The target was thiamine diphosphokinase from Staphylococcaceae, and the binder was an antibody Fv. The site centred on a helix, a neighbouring strand and nearby loops.

Target sequence: MKINVLLRETNVSLLSLNGDWAGVDKGALILLKSGIIPKYAFGDFDSVTETEFKVLKEQIEVEVVQSEKDYTDTELCLLSLVEAGYTEIDVYGAFGGRIDHELINIQLLQNEALRDVNIHLKDKQNDLSLLKSGKHGIMNEGFTYVSFIPLHEDTFLSLEGFKYDLTNEVVSPGKSLTVSNELKKEICNVTNSKDVLLIHSKDVLLIHSKDER

Starting design: VH: DVQLQESGPSLVKPSQTLSLTCSVTGDSVTSGSWSWIRKFPGNRLEYMGYVRSDGKTYYNPSLKSRISITRDTSKNQYYLDLNSVTTEDTATYYCANTYRGYWGQGTLVTVSA VL: DIVLTQSPATLSVTPGNSVSLSCRASQSVSVFLHWYQQKSHESPRLLIKFATNLLSGIPSRFSGSGSGTDFTLSINSVETEDFGMYFCQQFVSPPKTFGGGTKLEIK

A model of the two together, with the target as the first chain:
């Protein structure tokens, strides 16, 4: 059971994405203004006017869950969706803006209740997820780079089929050894002794034009 | 309307396997998480485990070696097997989707020689 | 395991009066707490999701408050149909756990 989540503004075209939506705070209103009726809306809605909040609550097909604290809104959303039975969650609007919010969203992937759910933080350039300890096959999905960010001291990492392979290499937080790698096969193998962040990324193509896009 | 109904034996002998069926109508067992919960004499409730929308299961560690939850999506049913029962497993057993508030009527299962 | 302690164990009330039922968690569960009502020979009935969100079809005399470790279910002007057992349940930390219940009875 899959759902998309919008936290705030994103550079991905929302209408190009299939499936159900959940919105967090202003993300719920962005969905509505885009012609998407979210199935769920979460948050304290402090950044939403009383008129906007009333419009959201009057949507009979939307489950609204209100919280009292901003910093738990993404956590409220993710844990609630897992309880609702979702096992695949793509989160948009998690990057950019305040860096402290971005870091907290990334750290939430380590929550014990979320580790067993396939959660990806995405925008047009990035796909970030938690790679649990074990063996994994990684597919090339149109990104240029793949990075493995260790979360724990003395993590053993093996990479097979990459531009820079590793064999049972010890990695720890604060090292750059495992960033900006590349997949050289259709499916590449990863073995990690402890949880790591998996980040697919690519450069942004900047286009200057007076014409419409 | 969504309805859940438990079915199975009301009496099981010690050391045997307790097997229950939950029949779901009005919703799919592949939509959401579907649970088994039991209520002991004295009104203590225990969350036994659940099956996720993707078919993966979670079991309460206190039951992990004895419990199995499975499903049949073609029949829209899910099942509880509890192995090696004792008299302490005497309880009313409920199937439920706790997030949506859907509960079966409950079935009393007595474990007695 | 997160232990949920409900108090009082029994609460006697005359219909028309208001009551508050307490649920205290052994560690923070944020807002991930449900309230249930269970009458004799019935299945549990979900009243409140996420500590404060009243389910559709539940009378407005019911309300929930709290977050973290301390939660309250309030019933304004108790009606005769409200008597029975009330349970809280946390769903954030495995295993999911229930409180021991509060019995709401007449008098």

All structures and binding outcomes here were predicted by computer, not measured. Numbering runs sequentially along each chain.

Initially, heavy-chain Tyr99 lay between target Glu63 on the strand and Glu83 on the helix, which formed salt bridges with light-chain Lys49 and Lys96, respectively. Each mutant was built from and compared with the best design so far, called the reference.

## Mutant 1

The predicted effect of light-chain N53R on binding was negative. This CDR-L2 asparagine had only grazed target Val64, Val65 and Gln66. Arginine may have been too long to fit beside the strand, but no reliable complex emerged to show it.

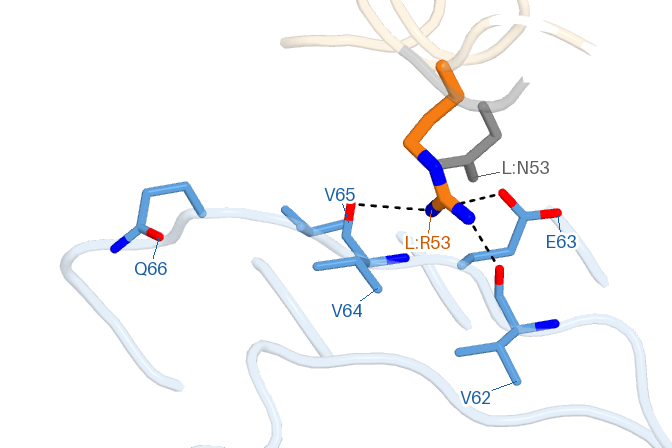
Light-chain N53R near target Val64, Val65 and Gln66, with the old side chain gray, the new one orange and target residues blue. These views use one predicted model apiece and draw its polar contacts as dashes; the text counts only contacts that most of the models share.

## Mutant 2

Against the reference, heavy-chain S31I+R52K+R100T was computed to be far worse. In the heavy chain, Ser31 had skimmed target Met1, Arg52 had engaged target Thr87 and the Asp116 backbone, and Arg100 had bonded to target Tyr40 and Glu63. The mutant could not be placed confidently, so the loss of the arginines' bonds was only a plausible cause.

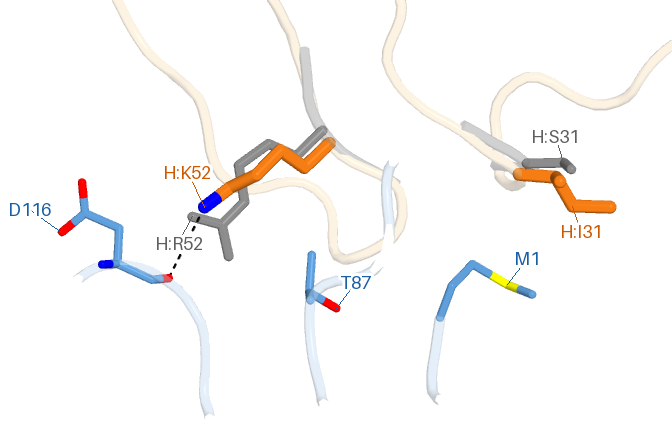
Heavy-chain S31I+R52K with target Met1, Thr87 and Asp116.

## Mutant 3

The form carrying heavy-chain Y99L and light-chain V31G+N53Q was predicted to grip the target far less tightly. The light-chain positions had made only faint contact, whereas the CDR-H3 tyrosine had rested against target Tyr40, Glu63, Glu83 and Ala84. Leucine could not supply its hydrogen bond to Glu63, a likely cost, though the mutant's position remained uncertain.

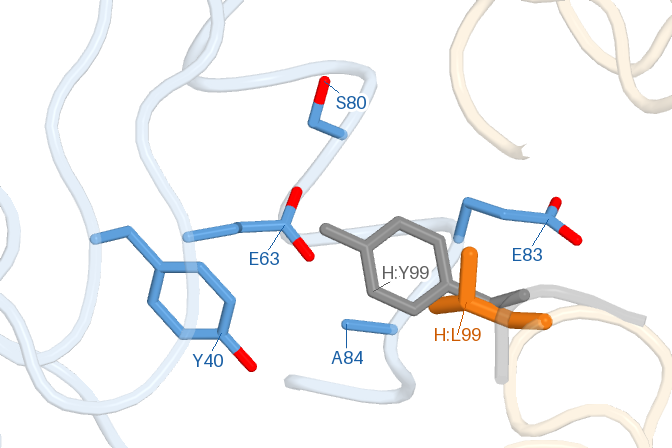
Heavy-chain Y99L with target Tyr40, Glu63, Glu83 and Ala84.

## Mutant 4

Heavy-chain S33N with light-chain F50Q+P94T made predicted binding far stronger, and this became the reference. In CDR-H1, asparagine hydrogen-bonded to the backbone of target Val82 and Glu83, where serine had hardly reached the helix. In CDR-L2, phenylalanine had covered target Val65, Leu76 and Ser80; glutamine kept the Leu76 contact and hydrogen-bonded to Ser80. Light-chain position 94 made no lasting contact either way.

Light-chain Asn53 also gained a bond to target Glu63, while heavy-chain Thr98 lost its bond to target Glu83. Satisfying the helix's polar groups probably helped, but no substitution was isolated.

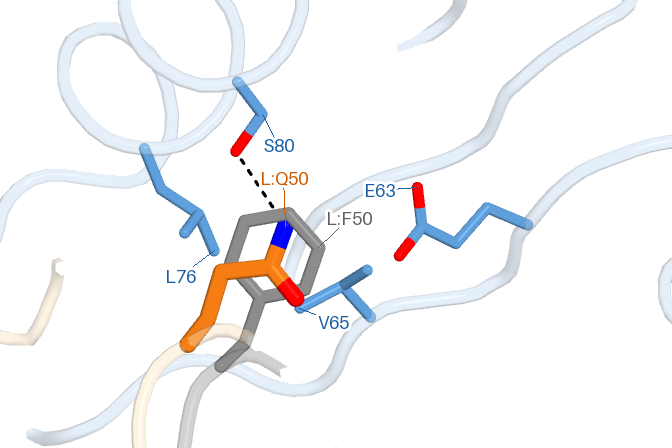
Light-chain F50Q with target Val65, Leu76 and Ser80.

## Mutant 5

Following light-chain T52I, the binder was expected to bind more tightly, and the substitution was kept. Threonine had brushed target Gln66 and Glu68, while the larger isoleucine packed against Gln66 and Ser67, apparently fitting the strand's end better. Its neighbour, light-chain Asn53, moved its hydrogen bond from target Glu63 to the Gln66 backbone.

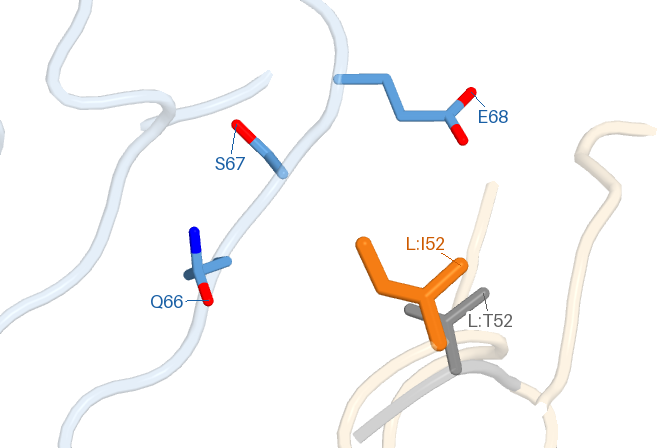
Light-chain T52I with target Gln66, Ser67 and Glu68.

## Mutant 6

According to the prediction, heavy-chain Y99V with light-chain F32L+I52S bound far worse than the reference. Valine retained target Glu83 but lost Glu63, Ser80 and Ala84. The CDR-L1 leucine no longer reached target Glu75, and serine let go of Gln66 and Ser67. Each side chain had shrunk, probably leaving the interface underfilled.

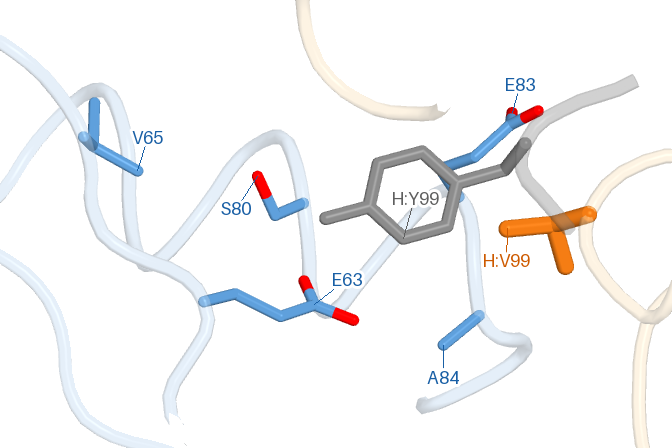
Heavy-chain Y99V with target Glu63, Ser80, Glu83 and Ala84.

## Mutant 7

Light-chain Q50F+I52T+T94I had a negative effect on modelled binding. The restored phenylalanine touched target Ser80 without glutamine's hydrogen bond, and the restored threonine gave up target Gln66 and Ser67. Light-chain position 94 remained out of contact. This supported the earlier CDR-L2 substitutions without separating their contributions.

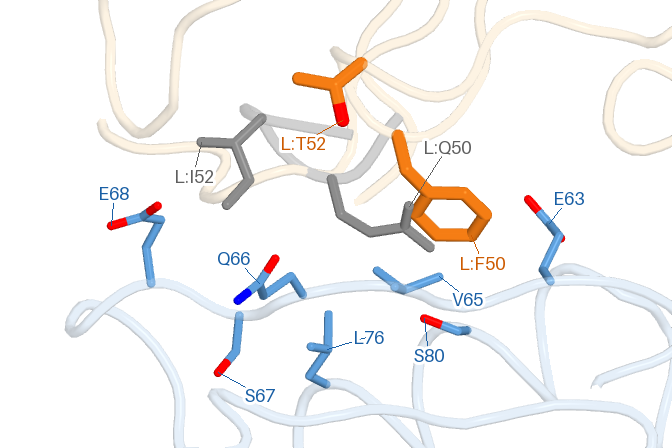
Light-chain Q50F+I52T with target Val65, Gln66, Ser67 and Ser80.

## Mutant 8

Compared with the reference, heavy-chain S53G with light-chain F32Y+K49H was predicted to be far worse. The serine had contacted target Met1 and Gly85, the phenylalanine had covered Glu75, Leu76 and Leu79, and the framework lysine had paired with Glu63. Mostly neutral histidine would replace that salt bridge poorly, and tyrosine's hydroxyl might not suit the leucine patch, but no dependable structure tested either idea.

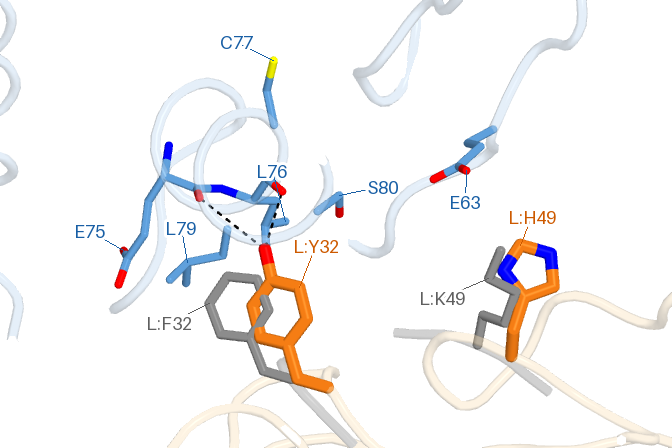
Light-chain F32Y+K49H with target Glu63, Glu75, Leu76 and Leu79.

## Mutant 9

The form with heavy-chain Y58S+Y99F and light-chain F91I had a far weaker predicted grip. Heavy-chain Tyr58 had been marginal, and light-chain Ile91 still met target Glu83. Heavy-chain Phe99 kept target Glu83 and Ala84 but lost Ser80 and the Glu63 hydrogen bond, suggesting that the tyrosine hydroxyl mattered, although the other substitutions may have contributed.

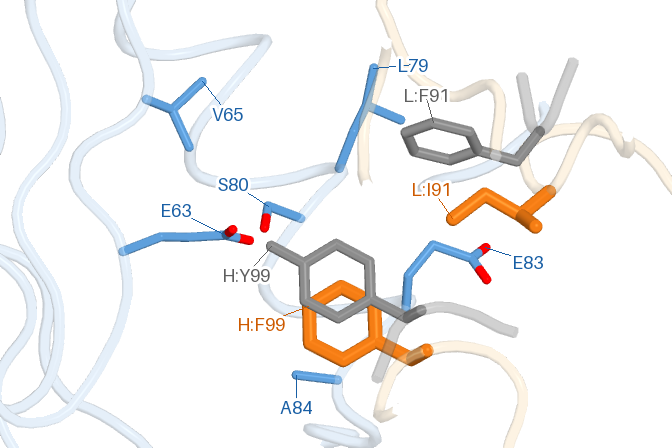
Heavy-chain Y99F and light-chain F91I with target Glu63, Ser80 and Glu83.

## Mutant 10

Light-chain V92S+S93H+P95L rendered the design a stronger predicted binder, and it became the reference. Within CDR-L3, Ser92 lightly touched target Leu79 and Ala113, as valine had, and also Asn111. Light-chain His93 newly grazed target Glu112 and Ala113, while position 95 stayed clear.

The clearest gain came at unchanged light-chain Thr94, which now hydrogen-bonded to target Glu112 through both backbone and side chain. Removing proline may have let the loop settle differently, but the substitutions were only tested together.

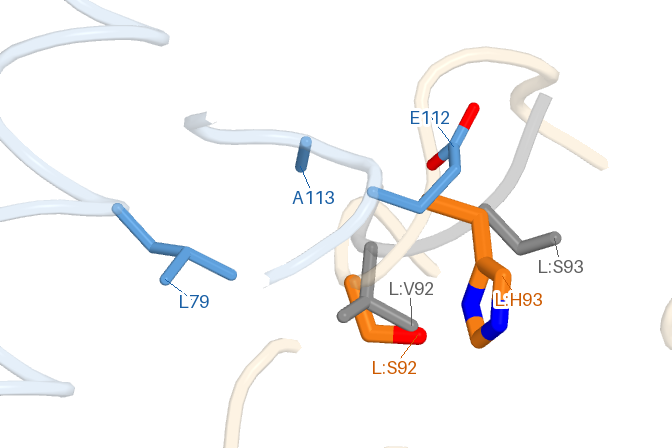
Light-chain V92S+S93H with target Leu79, Glu112 and Ala113.

## Mutant 11

After light-chain N53I, the binder was expected to hold the target less tightly. Asparagine had lain against target Val65 and Gln66 and bonded to the Gln66 backbone; isoleucine met only Glu63. Neighbouring CDR-L2 contacts also disappeared, suggesting that the small amide had held this loop against the strand.

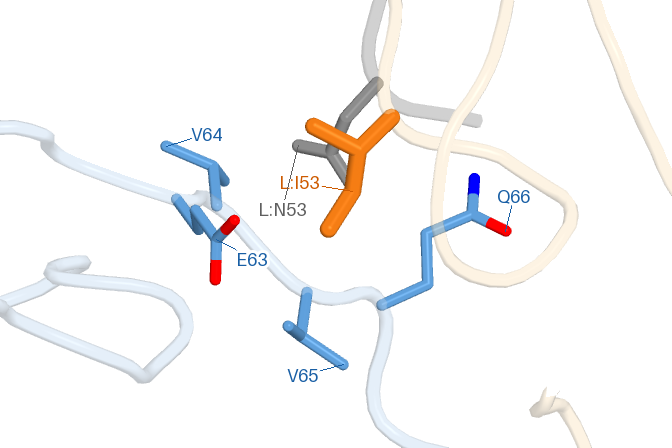
Light-chain N53I with target Glu63, Val65 and Gln66.

## Mutant 12

In the prediction, heavy-chain Y99W with light-chain N53A+S92Y bound worse than the reference. Tryptophan preserved the helix contacts but lost target Glu63, and alanine abandoned the strand. The new tyrosine leaned on target Leu79, and bonds appeared elsewhere to target Tyr71 and Asp116, but these apparently did not compensate.

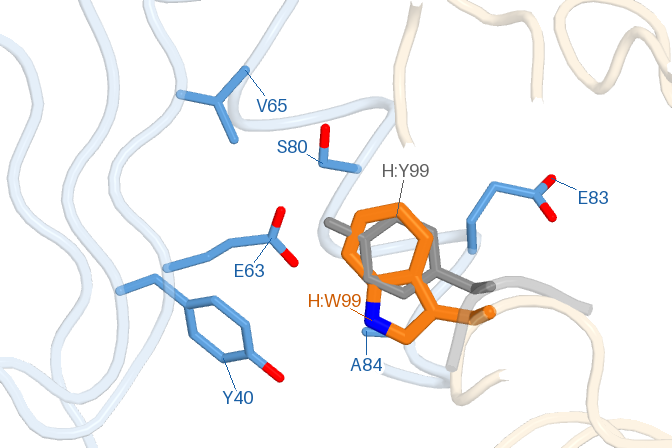
Heavy-chain Y99W with target Glu63, Ser80, Glu83 and Ala84.

## Mutant 13

The computed effect of heavy-chain S53G was roughly neutral, and it was not kept. Glycine lost this CDR-H2 serine's bonds to the backbone of target Met1 and Gly85, perhaps offset by a new salt bridge from heavy-chain Lys56 to target Asp116. This pointed to the light-chain substitutions as the problem in mutant 8, although the reference had since changed.

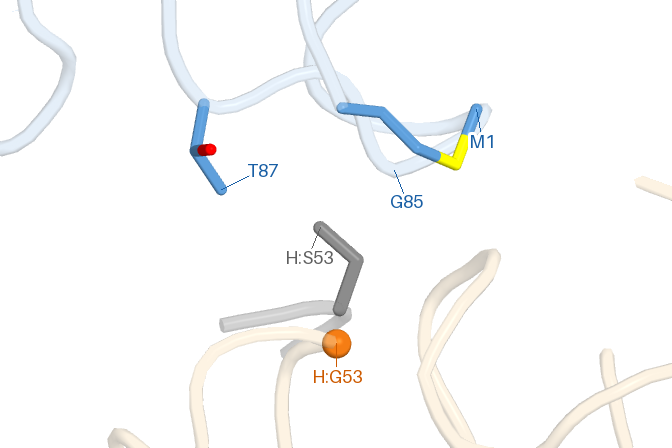
Heavy-chain S53G with target Met1, Gly85 and Thr87.

## Mutant 14

Set against the reference, heavy-chain Y58N+Y99W with light-chain F91L was computed to be worse. Heavy-chain position 58 had no stable contact before or after, and light-chain Leu91 retained target Glu83. Tryptophan again missed target Glu63, a possible cause alongside lost light-chain packing on target Val65, Glu75 and Leu76.

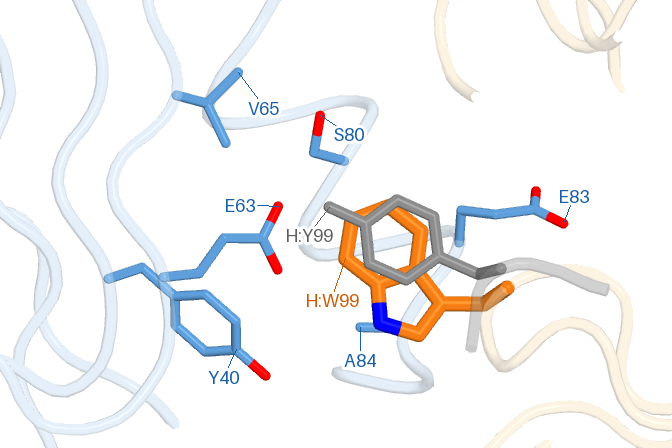
Heavy-chain Y99W with target Tyr40, Glu63, Val65 and Glu83.

## Mutant 15

The form bearing heavy-chain Y99N and light-chain F32M+N53I was modelled to grip less tightly. The short asparagine lost target Glu63 and Ser80, methionine lost Glu75, and isoleucine again forfeited the Gln66 bond. Light-chain Lys49 also lost its salt bridge to target Glu63. New contacts with target Tyr71 and Asp116 again seemed insufficient.

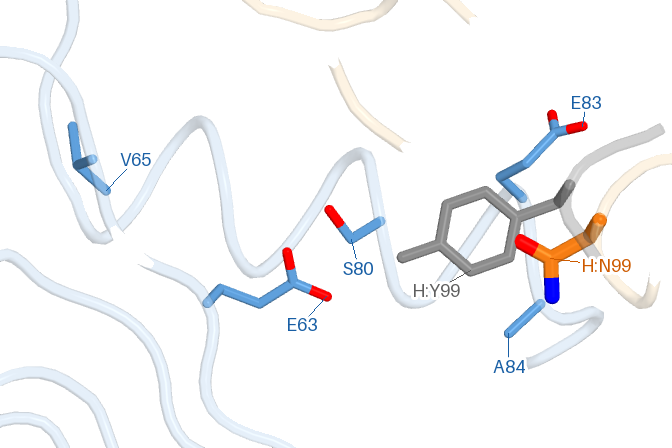
Heavy-chain Y99N with target Glu63, Ser80, Glu83 and Ala84.

## Mutant 16

Heavy-chain T30D left predicted binding about as strong as the reference's and was not kept. Both residues only skimmed target Met1, so the added charge in CDR-H1 probably had little to act on.

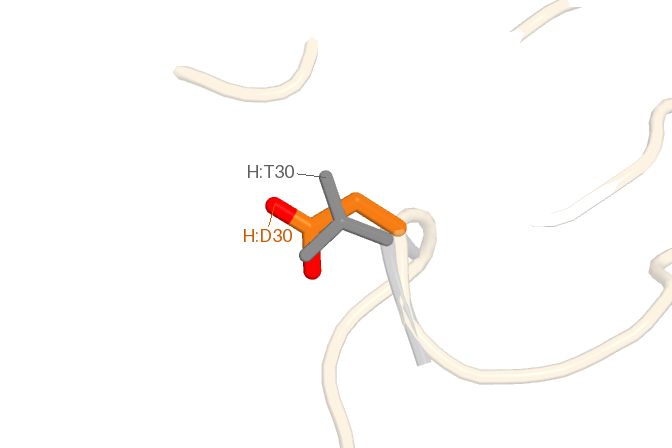
Heavy-chain T30D, with no target residue close enough to draw.

## The resulting design

Mutant 10 was the best design, with far better predicted binding than the start and a confidently modelled interface. It carried heavy-chain S33N and light-chain F50Q+T52I+V92S+S93H+P94T+P95L.

Final design: VH: DVQLQESGPSLVKPSQTLSLTCSVTGDSVTSGNWSWIRKFPGNRLEYMGYVRSDGKTYYNPSLKSRISITRDTSKNQYYLDLNSVTTEDTATYYCANTYRGYWGQGTLVTVSA VL: DIVLTQSPATLSVTPGNSVSLSCRASQSVSVFLHWYQQKSHESPRLLIKQAINLLSGIPSRFSGSGSGTDFTLSINSVETEDFGMYFCQQFSHTLKTFGGGTKLEIK

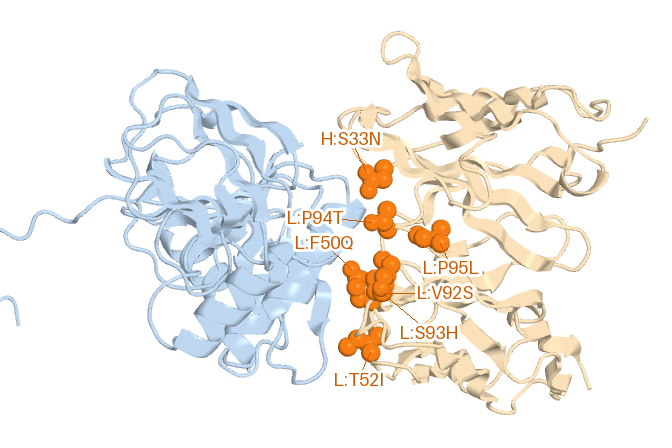
The final complex, with the target pale blue, the binder pale orange and side chains differing from the start as orange spheres.

## What the predictions favored

The predictions favored tyrosine at heavy-chain position 99, spanning the target helix and Glu63, with light-chain Lys49 and Lys96 countering target Glu63 and Glu83. Light-chain Phe32 and Phe91 supplied aromatic packing on the helix, while heavy-chain Arg52 engaged target Thr87 and Asp116.

Around this core, they favored amides at heavy-chain Asn33 and light-chain Gln50 and Asn53, which bonded to exposed target backbone or Ser80. Hydrophobic light-chain Ile52 suited the strand's end, and the preferred CDR-L3 presented light-chain Thr94 to target Glu112.

They disfavored arginine or isoleucine at light-chain position 53, and every mutant replacing heavy-chain Tyr99 or light-chain Phe32, although neither was changed alone. Trading central contacts for peripheral ones never improved predicted binding.